The target is an archaeal ferritin: MTNKELIELLNKAIKMELQVCIQYMWQHILWEEKETRKALEKTAITEMKHAEKIAKRVVALGGTPATEPTPVEVGETPDKMIAIDIENEKGAIVFYKKIIETAEKLGDRETANLFKEILSDEKKHLKFFQETLEKLHSND

The starting nanobody, numbered sequentially along its chain: QVQLVESGGGLVQPGGRLRLSCAASGFLSRFKFMQWYRQSPGTERELVAAIVVWVGATDYGDSVKGRFTISRDNAKTTVYLEMNSLKPEDTATYYCSAFQRAAEYWGRGTQVTVSS

Predicted complex (target, then binder):
Amino acid sequence: MTNKELIELLNKAIKMELQVCIQYMWQHILWEEKETRKALEKTAITEMKHAEKIAKRVVALGGTPATEPTPVEVGETPDKMIAIDIENEKGAIVFYKKIIETAEKLGDRETANLFKEILSDEKKHLKFFQETLEKLHSND
Amino acid sequence: QVQLVESGGGLVQPGGRLRLSCAASGFLSRFKFMQWYRQSPGTERELVAAIVVWVGATDYGDSVKGRFTISRDNAKTTVYLEMNSLKPEDTATYYCSAFQRAAEYWGRGTQVTVSS
Repeated sequence: MTNKELIELLNKAIKMELQVCIQYMWQHILWEEKETRKALEKTAITEMKHAEKIAKRVVALGGTPATEPTPVEVGETPDKMIAIDIENEKGAIVFYKKIIETAEKLGDRETANLFKEILSDEKKHLKFFQETLEKLHSND
Repeated sequence: QVQLVESGGGLVQPGGRLRLSCAASGFLSRFKFMQWYRQSPGTERELVAAIVVWVGATDYGDSVKGRFTISRDNAKTTVYLEMNSLKPEDTATYYCSAFQRAAEYWGRGTQVTVSS
């Protein structure tokens, strides 16, 4: 395991964070219900801050931060929007655990600690999206 | 329409091994998230393994960690579950699931039976 390999993982994380930042912001614009609409905006802003922090780590490690997001997928209905978000958050949780492990094996405490904070945010986002999906399906 | 097709289930003796496959009609490109679940009668579905296909990151349920391995082929079109050191408690129907175009898809399942 090398710093080059860690930089490659961090750049993939940047691309994913840029995707979900755009994705959640567009969903915020389209969402009708006020409380969820506000929460989507806050979540999008959090993902933008994640991308910034990861990019700073890439530069500190001597790499060049990625500038292109992975493909954005907004969804065309509330149910589909939230289903995409759940997939993305589940994937982020699995991926960021791998980044933490890689950084720990390299002795890079700063990267490991950053991703522990980011991972905590992603678990909160997953819970929020899962609760939102339940509300959509239990509407009487 | 996306279809998920599991294969590789069967009857095996304790300590044996099996390889399950999950193929999607379509593609597994991008950071697509795929999972294996299992279910025995009278129980809830249990997460067995997950993979972020694009980056190859994996996670496992505690009961299978160290014995099962989730992987993908080089073309990223098929996901596998290598099951080693099989135990009678691994007997279950195994399902793969994936998200595609904002919908969660499940395969029909494949039966794994671990018995003398």

All structures and binding outcomes described here are computed, not measured.

## Variant 1: V52→I, G56→L

Both changes fall in the binder's CDR2, where V52 rests on target G91 and V94, and G56 grazes target K98. The variant scores far below the starting design, which remains the baseline. No reliable bound arrangement emerges. The larger side chains may crowd the target helix, but neither can be blamed individually.

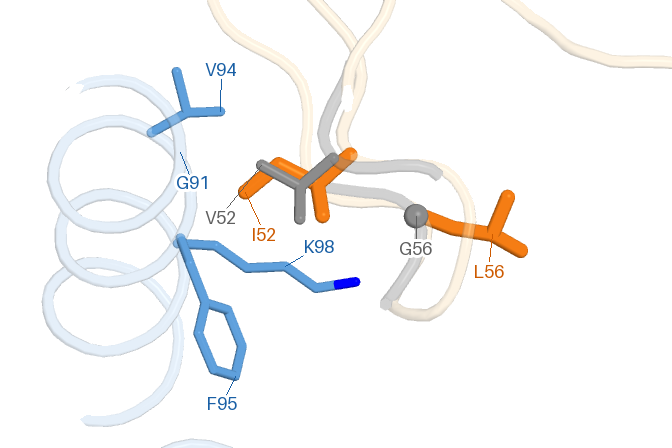
V52→I and G56→L, with old side chains gray, new ones orange, and target G91, V94, F95 and K98 blue. In every panel, a dashed line is a polar contact in that particular model; the text goes by what most predictions agree on, which may be fewer bonds.

## Variant 2: R30→K, R101→Y

R30 in CDR1 has no persistent contact, and R101 in CDR3 only brushes target E73. The variant scores about level with the baseline and is not kept. Neither new residue engages the target steadily, which likely explains the tie, although binder F33 stops packing against target E87.

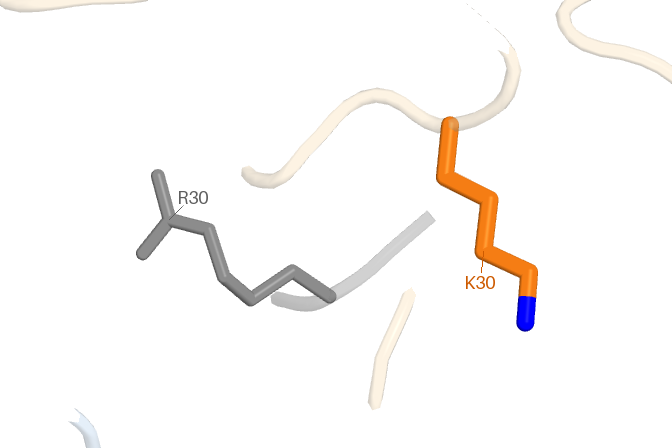
R30→K, with the old binder laid onto the new pose and no target residue near enough to draw.

## Variant 3: A103→D

A103 in CDR3 makes no lasting contact with the target. The change is predicted to strengthen binding, and D103 enters the baseline. The aspartate has no steady partner here either, and binder F33 loses its packing against target E87, so the contacts do not explain the gain.

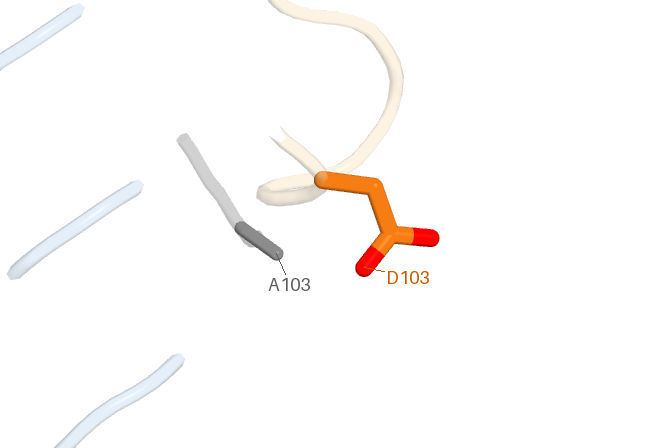
A103→D, with no target residue close enough to show.

## Variant 4: G56→M, A102→G

G56 lightly touches target K98, while A102 in CDR3 lies against target K80 and I84. The calculation favors the pair, and both are carried forward.

M56 now forms a backbone hydrogen bond with target K98, and G102 forms one with target E87. Binder R101 gains a salt bridge to target E76 and a backbone hydrogen bond to target K80, while binder D59 settles against target K97. Removing the methyl group at 102 may let CDR3 lie closer to the helix, though either change could account for the gain.

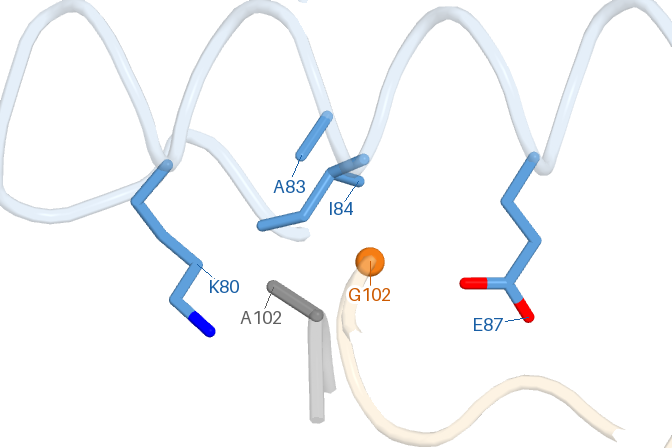
A102→G beside target K80, A83, I84 and E87.

## Variant 5: F99→A, G102→R

In CDR3, F99 leans on target E87 and K90, and G102 has its backbone bond to E87. The variant is strongly disfavored and is dropped.

A99 still touches E87 but not K90. R102 contacts target I84 and pairs with target E76, but the backbone bond to E87 disappears, as do binder R101's bonds to target E76 and K80. The new salt bridge probably cannot make up for the lost ring and backbone bonds.

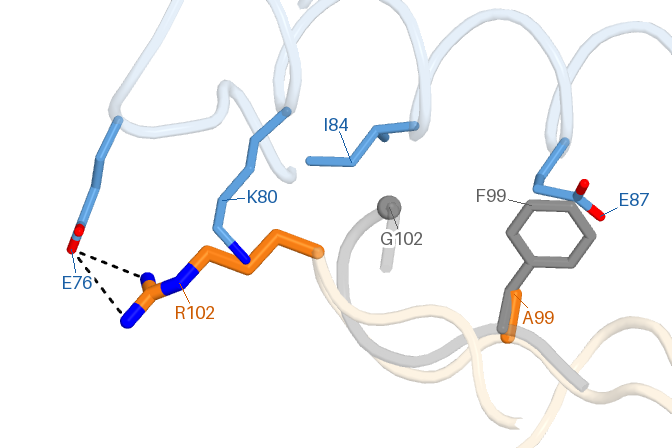
G102→R and F99→A near target E76, K80, I84 and E87, with the old binder laid onto the new pose.

## Variant 6: F33→S, V55→I, F99→I, R101→E

F33 in CDR1 covers target K90, G91 and V94, and V55 in CDR2 contacts target K12, F95 and K98. F99 meets target E87 and K90, while R101 forms salt bridges with target E73 and E76. Together the changes are predicted to weaken binding greatly, so the baseline stands.

I55 preserves the valine's contacts, S33 trades packing for hydrogen bonds to E87, and I99 touches target A83 and E87. E101 loses the salt bridges, and binder G102 loses its backbone bond. Removing aromatic surface and placing an acid near target glutamates are both plausible costs.

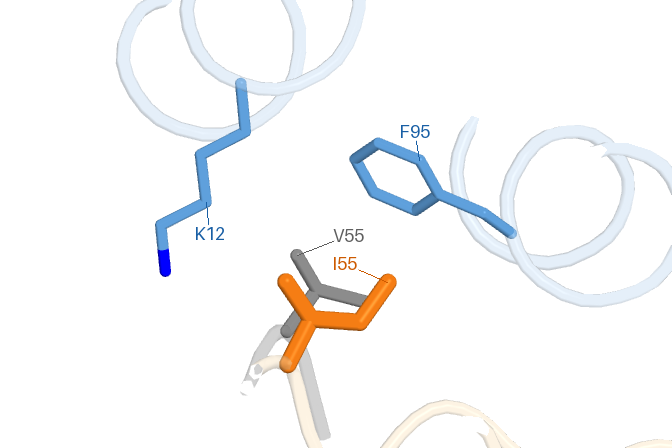
V55→I beside target K12 and F95.

## Variant 7: A50→V, T58→P

These CDR2 residues both skim target V94. The variant is inferior by the score and is set aside. The replacements still only skim V94, while binder F33 loses its packing on that residue and binder D59 its packing on target K97. Proline's constrained backbone or valine's extra bulk may displace these neighbors.

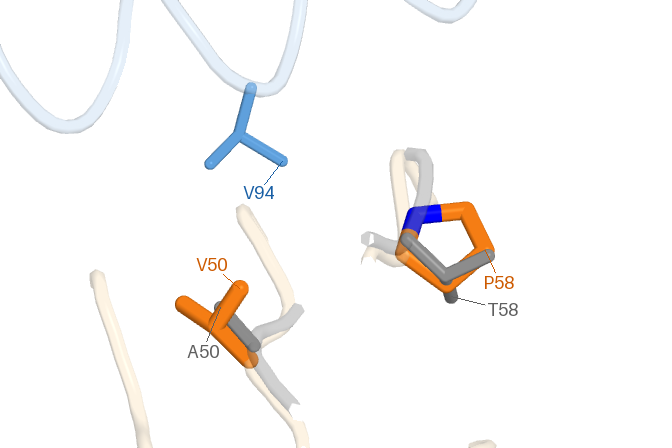
A50→V and T58→P near target V94.

## Variant 8: F31→I, F33→L, F99→W, R101→I

In the baseline, F31 in CDR1 has no stable contact, F33 covers target K90, G91 and V94, and F99 meets target E87 and K90. R101 pairs with target E73 and E76 but sits near the like charge of target K80. The variant scores above the baseline and replaces it.

I31 remains unengaged, L33 touches only K90, and W99 lies against target I86 and E87. I101 rests on target E73 and I84, with backbone hydrogen bonds to K80 and E87, and binder R30 gains a salt bridge to E73. Nonpolar packing and relief of charge repulsion may outweigh the lost salt bridges, but no single change can take the credit.

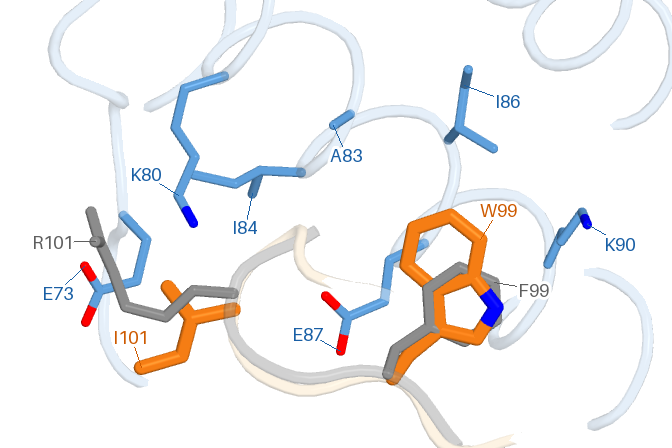
R101→I and F99→W among target E73, K80, I84, I86, E87 and K90.

## Variant 9: R30→H

R30 now has its salt bridge to target E73. The calculation shows no clear preference, and arginine stays. H30 makes no steady contact, which suggests that the bridge contributes little.

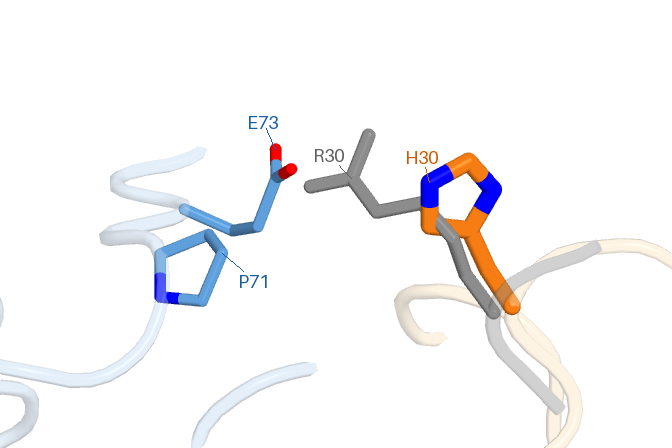
R30→H near target P71 and E73.

## Variant 10: R30→G, L33→I, T58→I, G102→M

R30 pairs with target E73, L33 touches target K90, T58 grazes target V94, and G102 bonds to target E87. The set is far inferior by the score and is discarded. It has no dependable modelled placement. Methionine may obstruct the close approach of CDR3, though the other changes could also contribute.

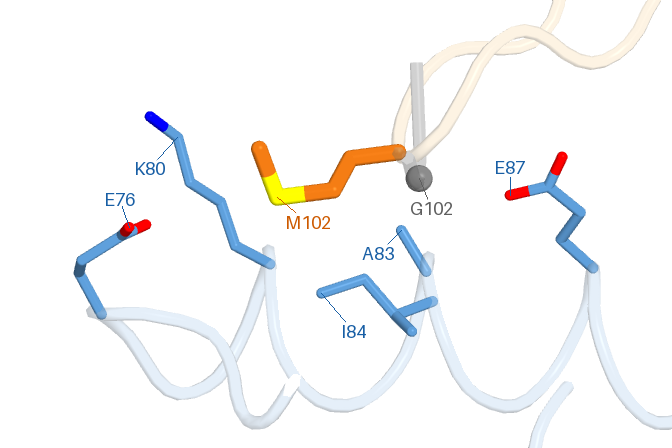
G102→M with target E76, K80, A83, I84 and E87.

## Variant 11: L33→R, V55→L, M56→A, D59→E

L33 contacts target K90, and V55 sits against target K12 and F95. V55 and M56 both make backbone bonds to target K98, while D59 pairs with target K97. Predicted binding is much weaker, and the baseline holds.

With no trustworthy complex to inspect, the cause is uncertain. R33 could repel K90, or the longer side chains at 55 and 59 could spoil the fit of CDR2.

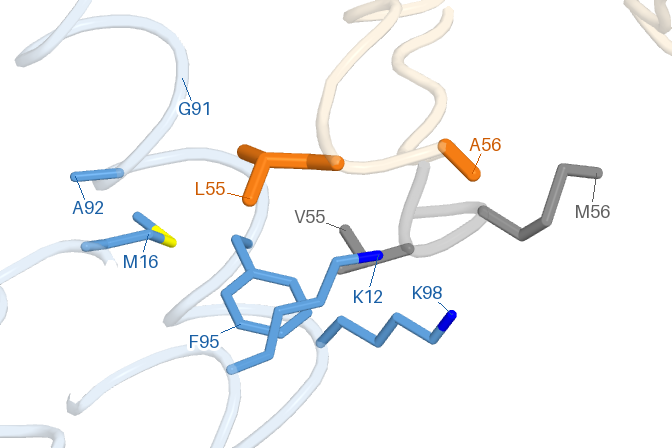
V55→L and M56→A near target K12, M16, F95 and K98.

## Variant 12: L33→F, V55→F, D59→N, G102→L

L33 meets target K90, V55 lies on target K12 and F95, D59 pairs with target K97, and G102 bonds to target E87. The calculation strongly disfavors the combination, so none of it is kept.

No convincing binding mode appears. Earlier baselines accommodate F33, so the added bulk at 55 or 102 and the lost charge at 59 are likelier causes.

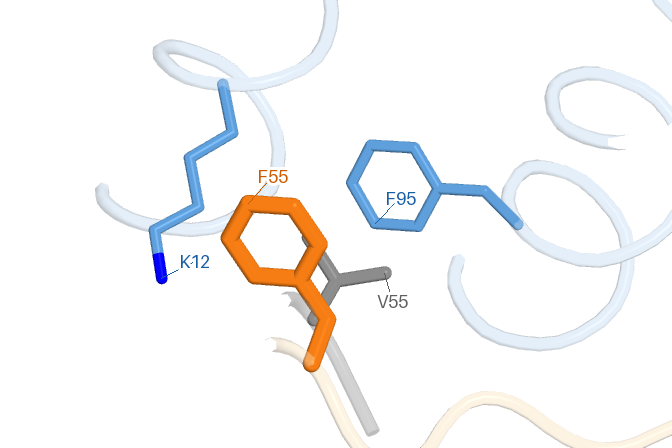
V55→F beside target K12 and F95, with the variant laid onto the baseline's pose.

## Variant 13: L33→I, T58→I, D59→R, I101→V

L33 touches target K90, T58 skims target V94, and D59 forms its salt bridge with target K97. I101 packs against target E73 and I84. The variant scores far below the baseline and is dropped.

Its position on the target is too uncertain to give contacts. Reversing the charge facing K97 is a plausible cause, and the shorter valine may also lose packing.

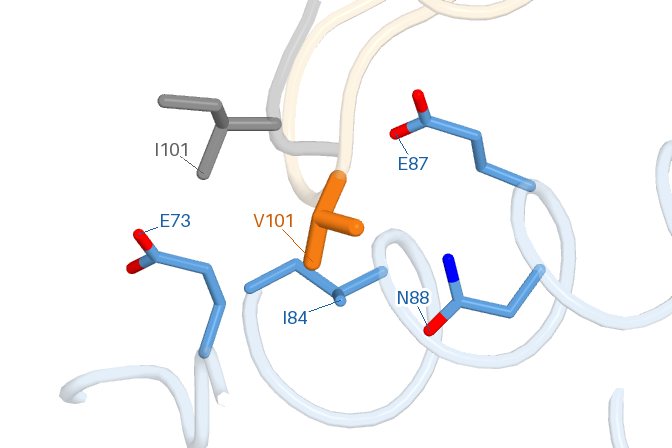
I101→V near target E73, I84, E87 and N88, with the variant laid onto the baseline's pose.

## Variant 14: G102→S

G102 contacts target E87 through a backbone hydrogen bond. The change is predicted to weaken binding, so glycine stays.

S102 lies against target K80 and I84 but lacks the bond to E87, and binder I101 loses its backbone bonds to K80 and E87. This isolated change suggests that even a small side chain disturbs the loop's hydrogen bonding, in keeping with the variants carrying alanine, arginine, methionine or leucine here.

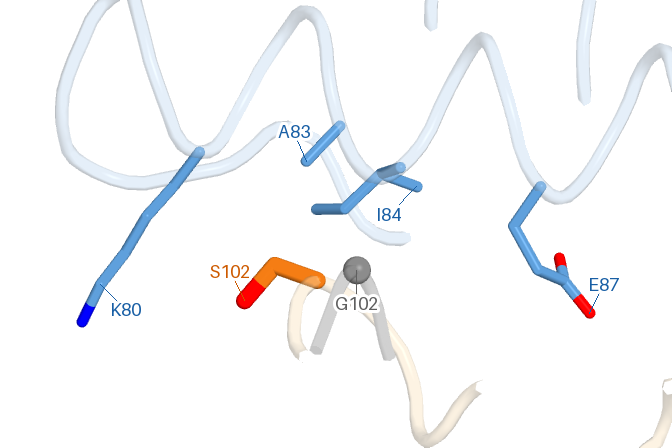
G102→S beside target K80, A83, I84 and E87.

## Variant 15: R30→S, T58→E

R30 pairs with target E73, and T58 lightly touches target V94. Predicted binding is essentially unchanged, and the baseline is retained. S30 gives up the salt bridge and just brushes target E87, while E58 stays at the edge of V94. Neither side chain seems to carry much of the interface.

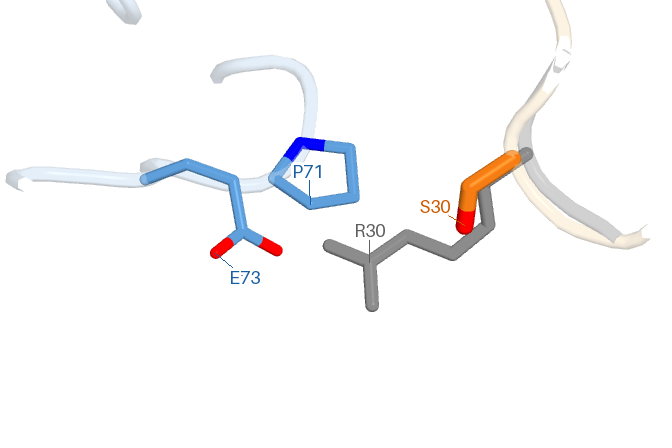
R30→S near target P71 and E73.

## What the predictions favor

The best design is variant 8, which scores far above the start. It carries F31→I, F33→L, G56→M, F99→W, R101→I, A102→G and A103→D.

Its sequence: QVQLVESGGGLVQPGGRLRLSCAASGFLSRIKLMQWYRQSPGTERELVAAIVVWVMATDYGDSVKGRFTISRDNAKTTVYLEMNSLKPEDTATYYCSAWQIGDEYWGRGTQVTVSS

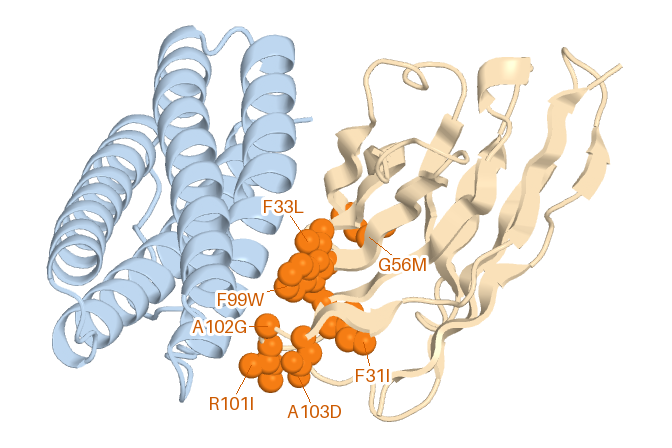
The final complex, with the target pale blue, the binder pale orange, and side chains that differ from the start as orange spheres.

In CDR2, the predictions favor compact nonpolar residues at 52, 55 and 57, which together cover target G91, V94 and F95. W54, never varied, spans target K12, M16 and T70. Positions 55 and 56 make backbone bonds to target K98, and an aspartate at 59 complements target K97. In CDR1, a hydrophobic leucine or phenylalanine at 33 suits the long side chain of target K90.

In CDR3, they favor an aromatic residue at 99 against target I86 and E87, isoleucine at 101 against target I84, and glycine at 102, apparently to permit backbone bonds to target K80 and E87. Aspartate is preferred at 103 and pairs with K80 in the final model. Only the preferences at 102 and 103 rest on isolated changes.

Binder position 30 tolerates several side chains. The predictions argue against a side chain at 102 and, less certainly because the changes come in groups, against extra bulk at 52 or 55, proline at 58, replacing the aspartate at 59, or removing the ring at 99.